The target was gamma-glutamylcyclotransferase from Microbacterium, and the sequence used may represent one domain of it. The site was a largely helical surface bordered by loops and strands, with hydrophobic patches set among acidic side chains and arginines.

Target sequence: MSTTADQLLFSYGALLGDDLRRLTFGRIIATEAAVLTGYTVDYVEVEDTRFGELTGLASHPMLRRTGNSHDKVVGELLLLTEQELDAADQFEMSLFRRGTVTLDSGREAWAYFSSR

Starting antibody Fv: VH: DVQLQESGPSLVKPSQTLSLTCSVTGDVLLVLVLSWIRKFPGNRLEYMGFVFLLGITYYNPSLKSRISITRDTSKNQYYLDLNSVTTEDTATYYCANGTGVYWGQGTLVTVSA VL: DIVLTQSPATLSVTPGNSVSLSCRASQSVYNQLHWYQQKSHESPRLLIKYASTLYSGIPSRFSGSGSGTDFTLSINSVETEDFGMYFCQQSDTFPYTFGGGTKLEIK

All structures and binding effects described here were computed, not measured. Residues are numbered sequentially along each chain, not by an antibody scheme.

In the starting model, heavy-chain CDR-H1 and CDR-H3 converged on target Gln90, while CDR-H2 covered target Leu54, Phe91 and Met93. The light chain added salt bridges to target Asp89 and Arg116.

## Mutant 1

Heavy-chain Y102K + light-chain Y50L, applied to the starting design, yielded a looser predicted binder. Heavy-chain Tyr102 had only grazed target Met1 and Asp86, while light-chain Tyr50 had rested against target Arg97. The mutant could not be placed reliably, so its contacts offered no explanation, and neither change could be blamed alone. The starting design remained the current lead.

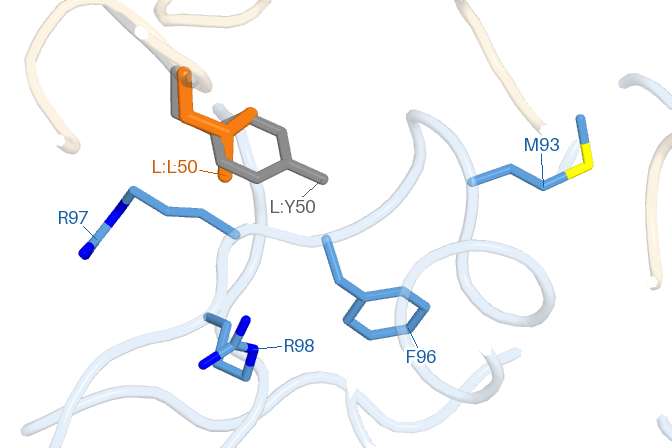
Light-chain Y50L laid onto the earlier pose near target Met93, Phe96, Arg97 and Arg98, with the old side chain gray, the new one orange and target residues blue. Here and below, any dashes link polar atoms that lie close in one sampled model; the text follows the consensus of the predictions, so the two can differ.

## Mutant 2

Heavy-chain L29A + V101P appeared to impair modelled binding and was dropped. Heavy-chain Leu29 had lain against target Gly26, and heavy-chain Val101 against target Asp86. Alanine offers less packing surface and proline could have distorted CDR-H3, but without a dependable model of the complex both explanations remained conjecture.

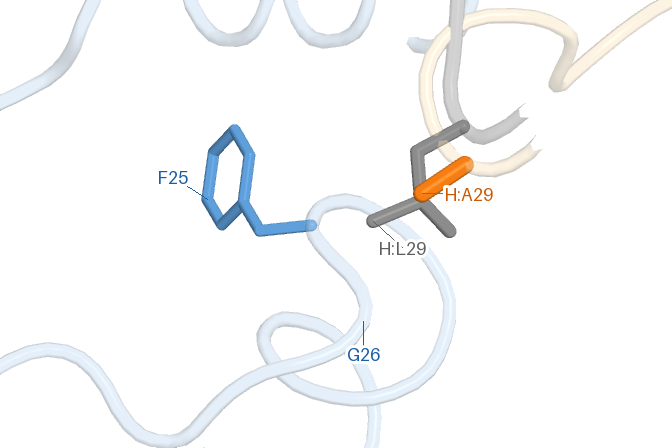
Heavy-chain L29A laid onto the earlier pose, beside target Phe25 and Gly26.

## Mutant 3

The predicted grip of the heavy-chain I56D mutant on the target tightened. In CDR-H2, isoleucine had simply leaned on target Arg50. Aspartate instead hydrogen-bonded to target Thr49 and the Arg50 backbone, which may have outweighed its closeness to the like-charged target Asp48.

Contacts also shifted elsewhere. Heavy-chain Tyr102 gained a hydrogen bond to target Gln83, and light-chain Asn31 gained one to the target Arg98 backbone, while heavy-chain Leu29, Phe52 and Leu53 lost some packing. This mutant became the current lead.

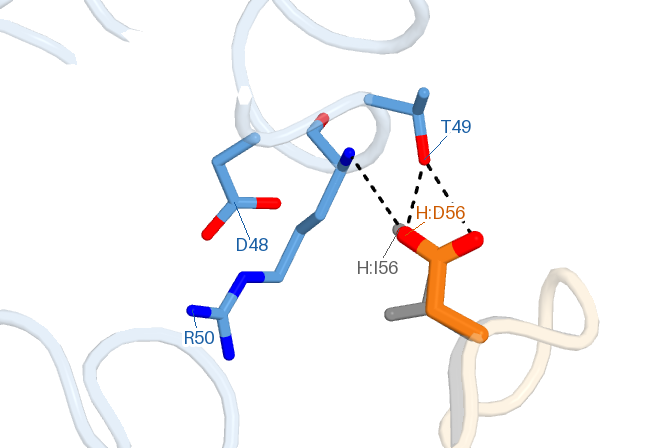
Heavy-chain I56D near target Asp48, Thr49 and Arg50, with the old binder laid onto the new pose.

## Mutant 4

With heavy-chain L30M, predicted binding was essentially unaffected. Like leucine, methionine at this CDR-H1 position touched target Gln83 and kept the backbone hydrogen bond to target Gln90. The more flexible side chain found no additional partner, and the current lead kept leucine.

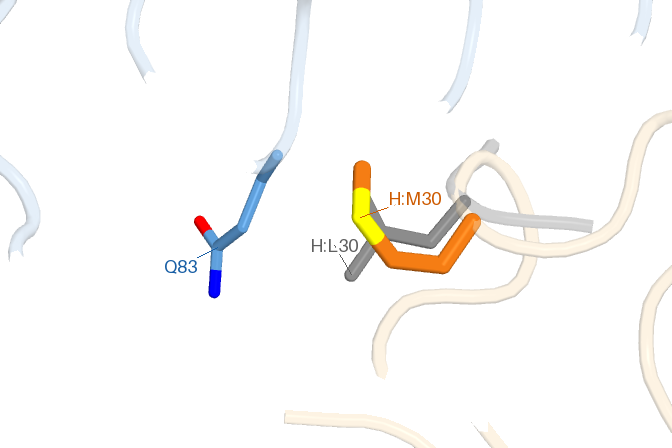
Heavy-chain L30M beside target Gln83.

## Mutant 5

Upon heavy-chain T99R, the complex was predicted to form far less readily. This CDR-H3 threonine had hydrogen-bonded to target Asp86 and fitted against target Asp86, Asp89 and Gln90. Arginine might seem suited to such acidic neighbours, but no trustworthy pose emerged. Its length probably could not be accommodated where a small polar group had fitted, and threonine was retained.

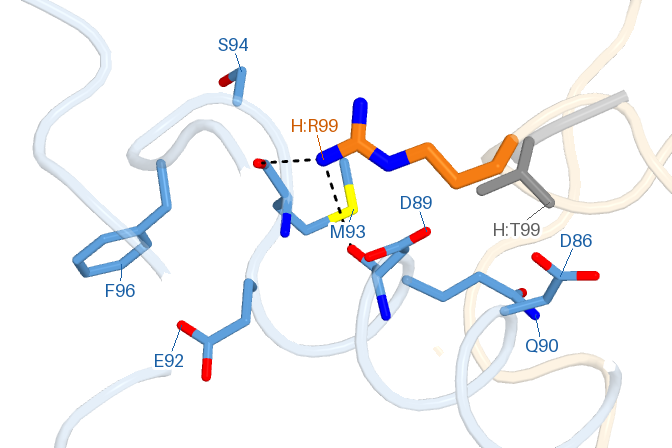
Heavy-chain T99R among target residues including Asp86, Asp89 and Gln90.

## Mutant 6

For heavy-chain L32D + light-chain Y55P, computed affinity stayed about level with the current lead. Aspartate gave up the leucine's packing against target Thr24 and Ala87, but still touched target Gln90 and bonded to it through the backbone. Proline only brushed target Glu82, where tyrosine had made fuller contact.

Elsewhere, heavy-chain Val101 moved from target Asp86 to Met1, heavy-chain Tyr58 reached target Ser94, and heavy-chain Tyr102 lost its bond to target Gln83. The surviving backbone bond may have cushioned the losses. Neither change was kept.

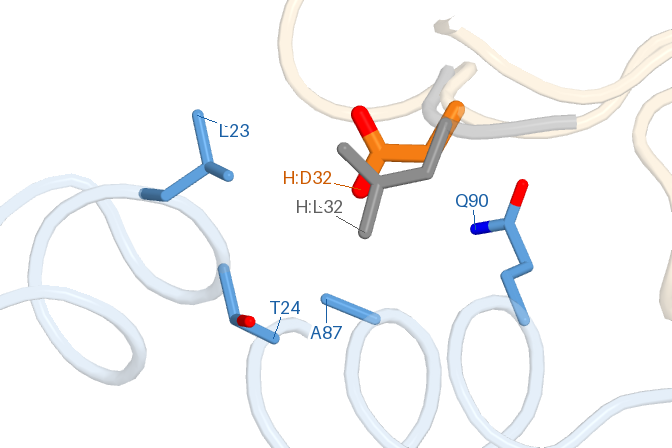
Heavy-chain L32D with target Leu23, Thr24, Ala87 and Gln90.

## Mutant 7

Heavy-chain L30F yielded a tighter predicted binder. Where the leucine side chain had met only target Gln83, the phenyl ring spread across target Phe25, Gln83, Glu84 and Ala87, with the backbone bond to target Gln90 intact. Nearby, heavy-chain Leu32 gained contact with target Phe91. Since methionine had brought no benefit, the broad, flat ring probably mattered more than hydrophobicity alone. The change was carried forward.

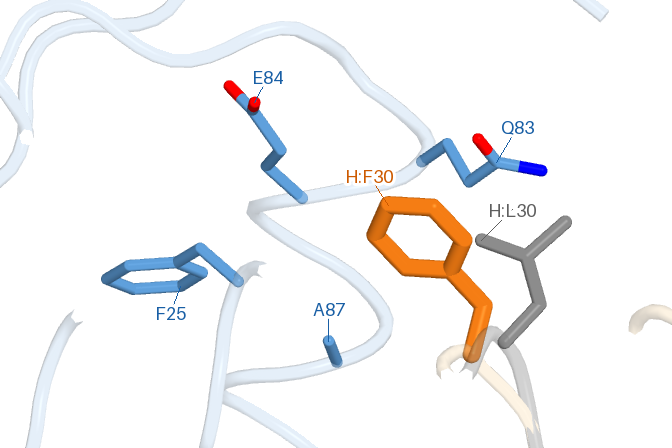
Heavy-chain L30F with target Phe25, Gln83, Glu84 and Ala87.

## Mutant 8

Heavy-chain F30H + light-chain Y50S appeared to impair modelled binding severely. Histidine put a smaller, more polar ring in place of the phenylalanine that covered target Phe25 and Ala87. Serine replaced a tyrosine that by now hydrogen-bonded to target Asp89 and lay against target Asp89 and Arg98. The mutant had no convincing placement, the two effects could not be separated, and the current lead stood.

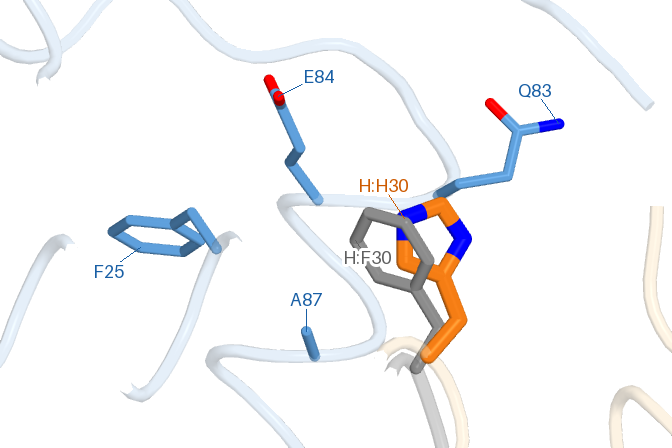
Heavy-chain F30H with target Phe25, Gln83, Glu84 and Ala87.

## Mutant 9

The modelled grip of the heavy-chain F50Y + F52H mutant tightened. Both CDR-H2 phenylalanines had rested on target Met93. Tyrosine preserved that contact, while histidine packed against target Phe91 and hydrogen-bonded to the backbone of target Gln90 and Phe91. Its ring nitrogens can satisfy main-chain groups as phenylalanine cannot, a plausible source of the gain, although neither change was tested alone. Both entered the current lead.

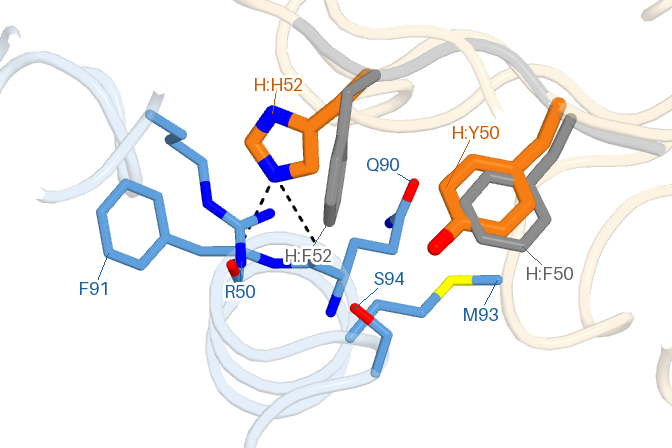
Heavy-chain F50Y + F52H with target Arg50, Gln90, Phe91, Met93 and Ser94.

## Mutant 10

With heavy-chain V33F + H52Y, predicted binding suffered greatly. Phenylalanine in CDR-H1 made the same contacts as valine, with target Gln90 and Met93. Tyrosine kept a bond to the target Phe91 backbone, lost the one to target Gln90, and packed against target Arg50 and Met93 instead of Phe91.

Some contacts were gained nearby, but CDR-H3 lost packing on target Asp86 and its bond to target Gln83. Two larger side chains may have crowded the centre of the interface, though the contacts alone did not explain so large a drop. The pair was discarded.

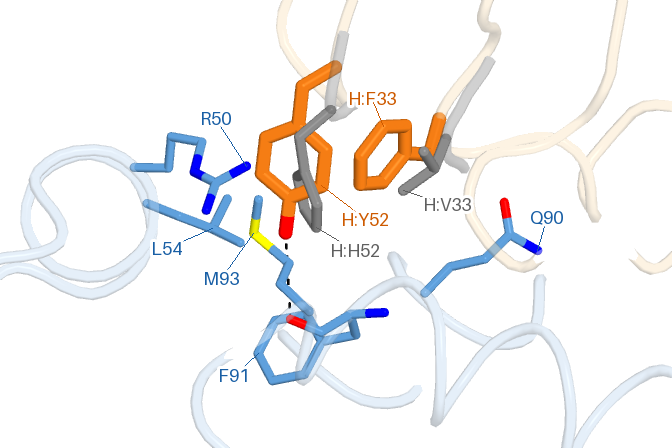
Heavy-chain V33F + H52Y with target Arg50, Leu54, Gln90, Phe91 and Met93.

## Mutant 11

Upon light-chain Y55Q + S56D, the complex was expected to form about as readily as before. Both original CDR-L2 residues had engaged target Glu82, tyrosine by packing and serine through its backbone. Glutamine scarcely reached target Met1, while aspartate lay against target Ser2 and bonded to its backbone. The loop seemed to have traded one foothold for a comparable one, and the changes were not adopted.

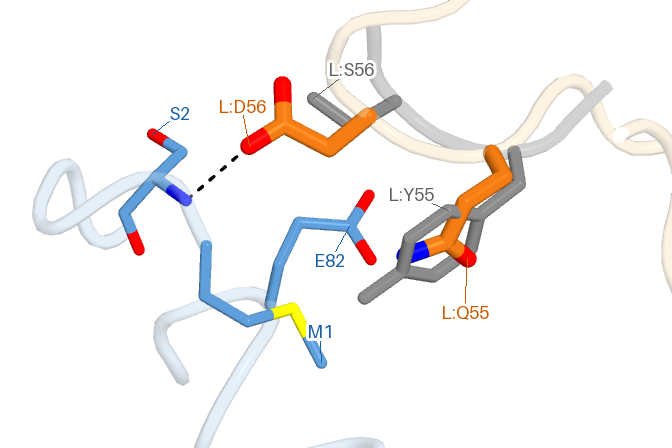
Light-chain Y55Q + S56D with target Met1, Ser2 and Glu82.

## Mutant 12

For heavy-chain L54I, predicted affinity stayed roughly level. Isoleucine maintained this CDR-H2 position's contact with target Leu54 and added one with target Arg50. The patch appeared indifferent to where the aliphatic side chain branched, and the current lead was unchanged.

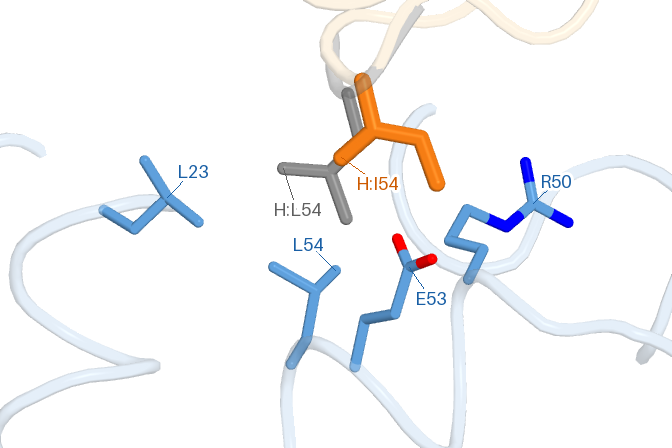
Heavy-chain L54I with target Leu23, Arg50, Glu53 and Leu54.

## Mutant 13

Heavy-chain D27N + light-chain S56W yielded a binder computed to be about equivalent to the current lead. Aspartate and asparagine alike only skimmed target Gln83 from the edge of CDR-H1. Tryptophan exchanged serine's backbone bond to target Glu82 for packing against target Met1 and Ser2. Covering the target's presumably mobile amino terminus seemed to bring little net benefit, and neither change was kept.

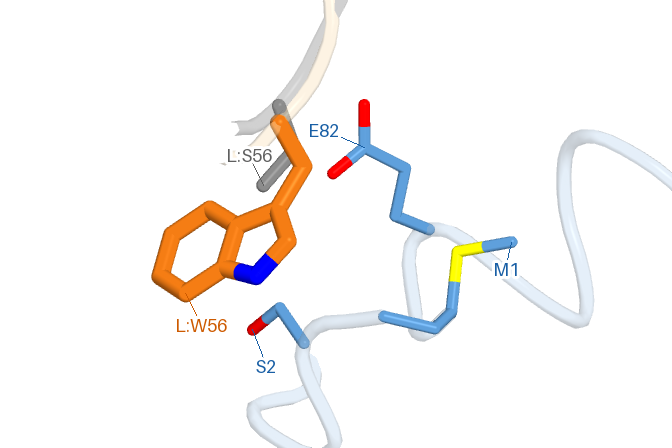
Light-chain S56W with target Met1, Ser2 and Glu82.

## Mutant 14

Heavy-chain L32G + L53W appeared to weaken predicted binding drastically and was set aside. Heavy-chain Leu32 had nestled among target Thr24, Ala87, Gln90 and Phe91, with a backbone bond to that glutamine, while heavy-chain Leu53 had touched target Leu23. No reliable complex was obtained. Glycine may have loosened CDR-H1, or tryptophan may have been too bulky, but the pair could not distinguish these possibilities.

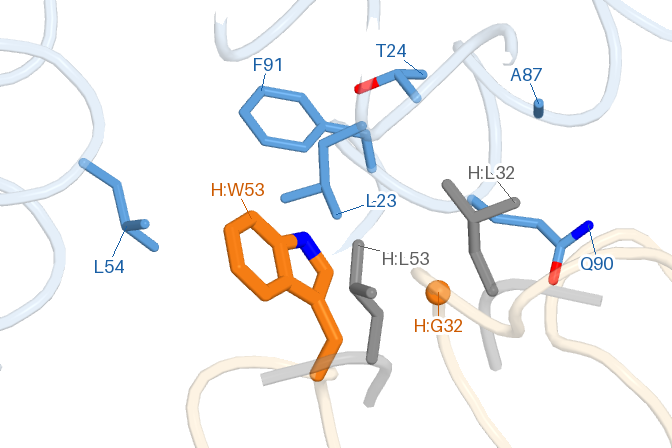
Heavy-chain L32G + L53W with target Leu23, Thr24, Leu54, Ala87, Gln90 and Phe91.

## Mutant 15

The predicted grip of the heavy-chain N97A mutant loosened. This CDR-H3 asparagine had hydrogen-bonded to target Asp86 and lain against target Gln90, whereas alanine made no lasting contact. Heavy-chain His52 also lost its hold on target Phe91, and heavy-chain Val101 its packing on target Asp86. A new backbone bond from heavy-chain Thr99 to that aspartate evidently did not compensate. Asparagine probably helped seat the surrounding loops, and it was retained.

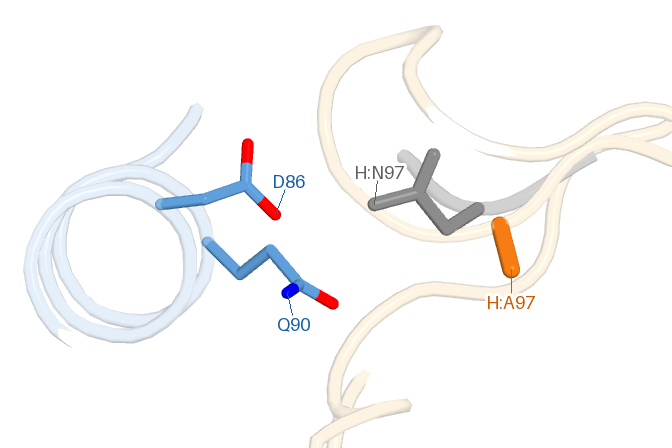
Heavy-chain N97A with target Asp86 and Gln90.

## Mutant 16

With light-chain Y50V + Y55R, predicted binding improved. Valine gave up tyrosine's hydrogen bond to target Asp89 and its packing on target Asp89 and Arg98, settling against target Trp110 instead. Arginine kept contact with target Glu82, added a salt bridge to it and reached target Met1.

Elsewhere, heavy-chain Leu29 regained target Gly26, and heavy-chain Thr99 lost packing on target Asp86. A complementary charge and a compact hydrophobic contact could each have helped, but their shares were not isolated. Both changes joined the current lead.

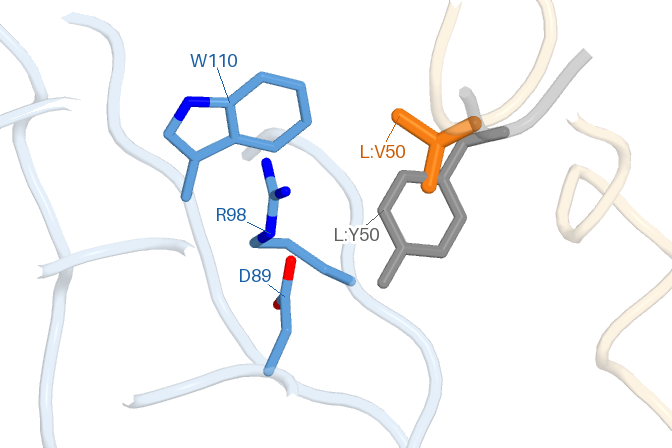
Light-chain Y50V with target Asp89, Arg98 and Trp110.

## Mutant 17

Upon heavy-chain L54V + light-chain S56F, the modelled complex formed about as readily. Valine, though shorter than leucine, still reached target Arg50 and Leu54. Phenylalanine kept the backbone bond to target Glu82 and contact with target Ser2, but traded serine's side-chain hydrogen bonds to those residues for packing on target Met1. The exchange appeared even, and the current lead stood.

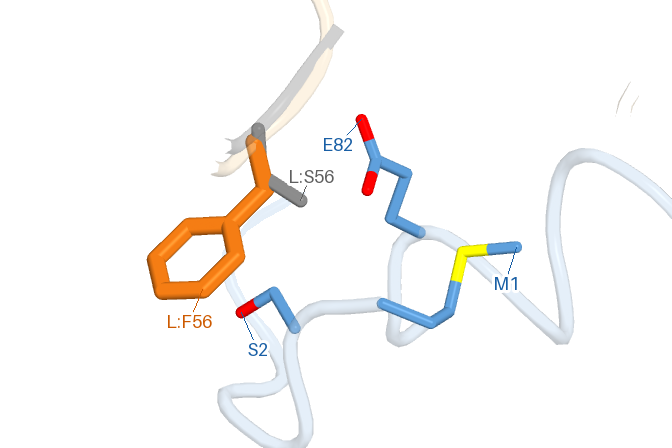
Light-chain S56F with target Met1, Ser2 and Glu82.

## Mutant 18

For heavy-chain G55S + light-chain Y30W, expected affinity stayed about level. Serine hydrogen-bonded to target Asp48 and Arg50 from a CDR-H2 position where glycine had made no persistent contact. Tryptophan in CDR-L1 lay against target Arg97, as tyrosine had. The new bonds may have done little more than replace bonds to water, or been offset as heavy-chain Phe30 and Leu32 lost contact with target Ala87. Neither change was adopted.

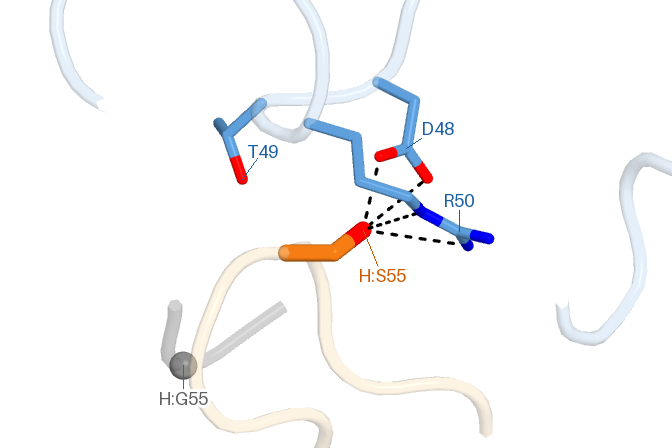
Heavy-chain G55S near target Asp48, Thr49 and Arg50, with the old binder laid onto the new pose.

## The resulting design

The best design was mutant 16, carrying heavy-chain L30F + F50Y + F52H + I56D and light-chain Y50V + Y55R. It was predicted to bind far better than the starting Fv, and its interface was modelled with confidence.

Final sequence: VH: DVQLQESGPSLVKPSQTLSLTCSVTGDVLFVLVLSWIRKFPGNRLEYMGYVHLLGDTYYNPSLKSRISITRDTSKNQYYLDLNSVTTEDTATYYCANGTGVYWGQGTLVTVSA VL: DIVLTQSPATLSVTPGNSVSLSCRASQSVYNQLHWYQQKSHESPRLLIKVASTLRSGIPSRFSGSGSGTDFTLSINSVETEDFGMYFCQQSDTFPYTFGGGTKLEIK

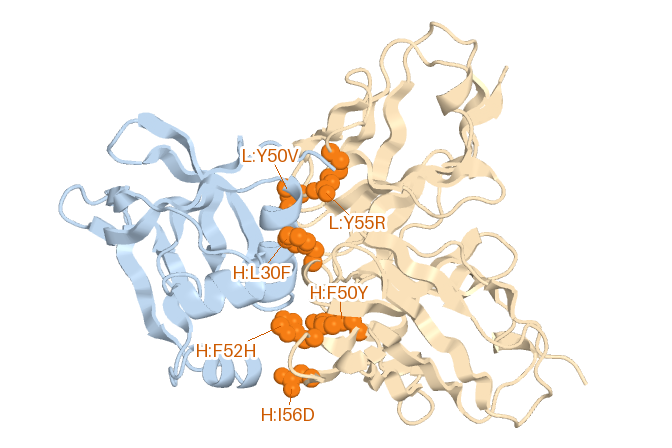
The whole final complex, with the target pale blue, the binder pale orange and side chains that differ from the start as orange spheres.

## What the predictions favored

The predictions favored an interface centred on target Gln90, held by the backbone of heavy-chain positions 30, 32 and 33. Beside it, they preferred a broad nonpolar ring at heavy-chain 30, over target Phe25 and Ala87, and small hydrogen-bonding side chains at heavy-chain 97 and 99, facing target Asp86. In CDR-H2, heavy-chain Tyr50 and His52 were favored as a pair, covering target Met93 and bonding to the target backbone. Aspartate was preferred to isoleucine at heavy-chain 56, although its initial hydrogen bonds did not persist in the final model.

Light-chain Val50 and Arg55 were also favored together, placing a compact hydrophobe on target Trp110 and a positive charge at target Glu82. Heavy-chain 54 accepted each branched aliphatic residue tried, and light-chain 56 accepted acidic or aromatic ones in paired changes, without predicted gain.

The clearest changes to avoid were arginine at heavy-chain 99 and alanine at heavy-chain 97. Large predicted losses also followed enlarging heavy-chain 33 and 52 together, heavy-chain L32G + L53W, and heavy-chain F30H + light-chain Y50S. Smaller ones followed heavy-chain L29A + V101P and heavy-chain Y102K + light-chain Y50L, though no pair identified a single culprit. Overall, the models favored preserving the close fit around target Asp86 and Gln90 while matching shape and charge on the surrounding surface.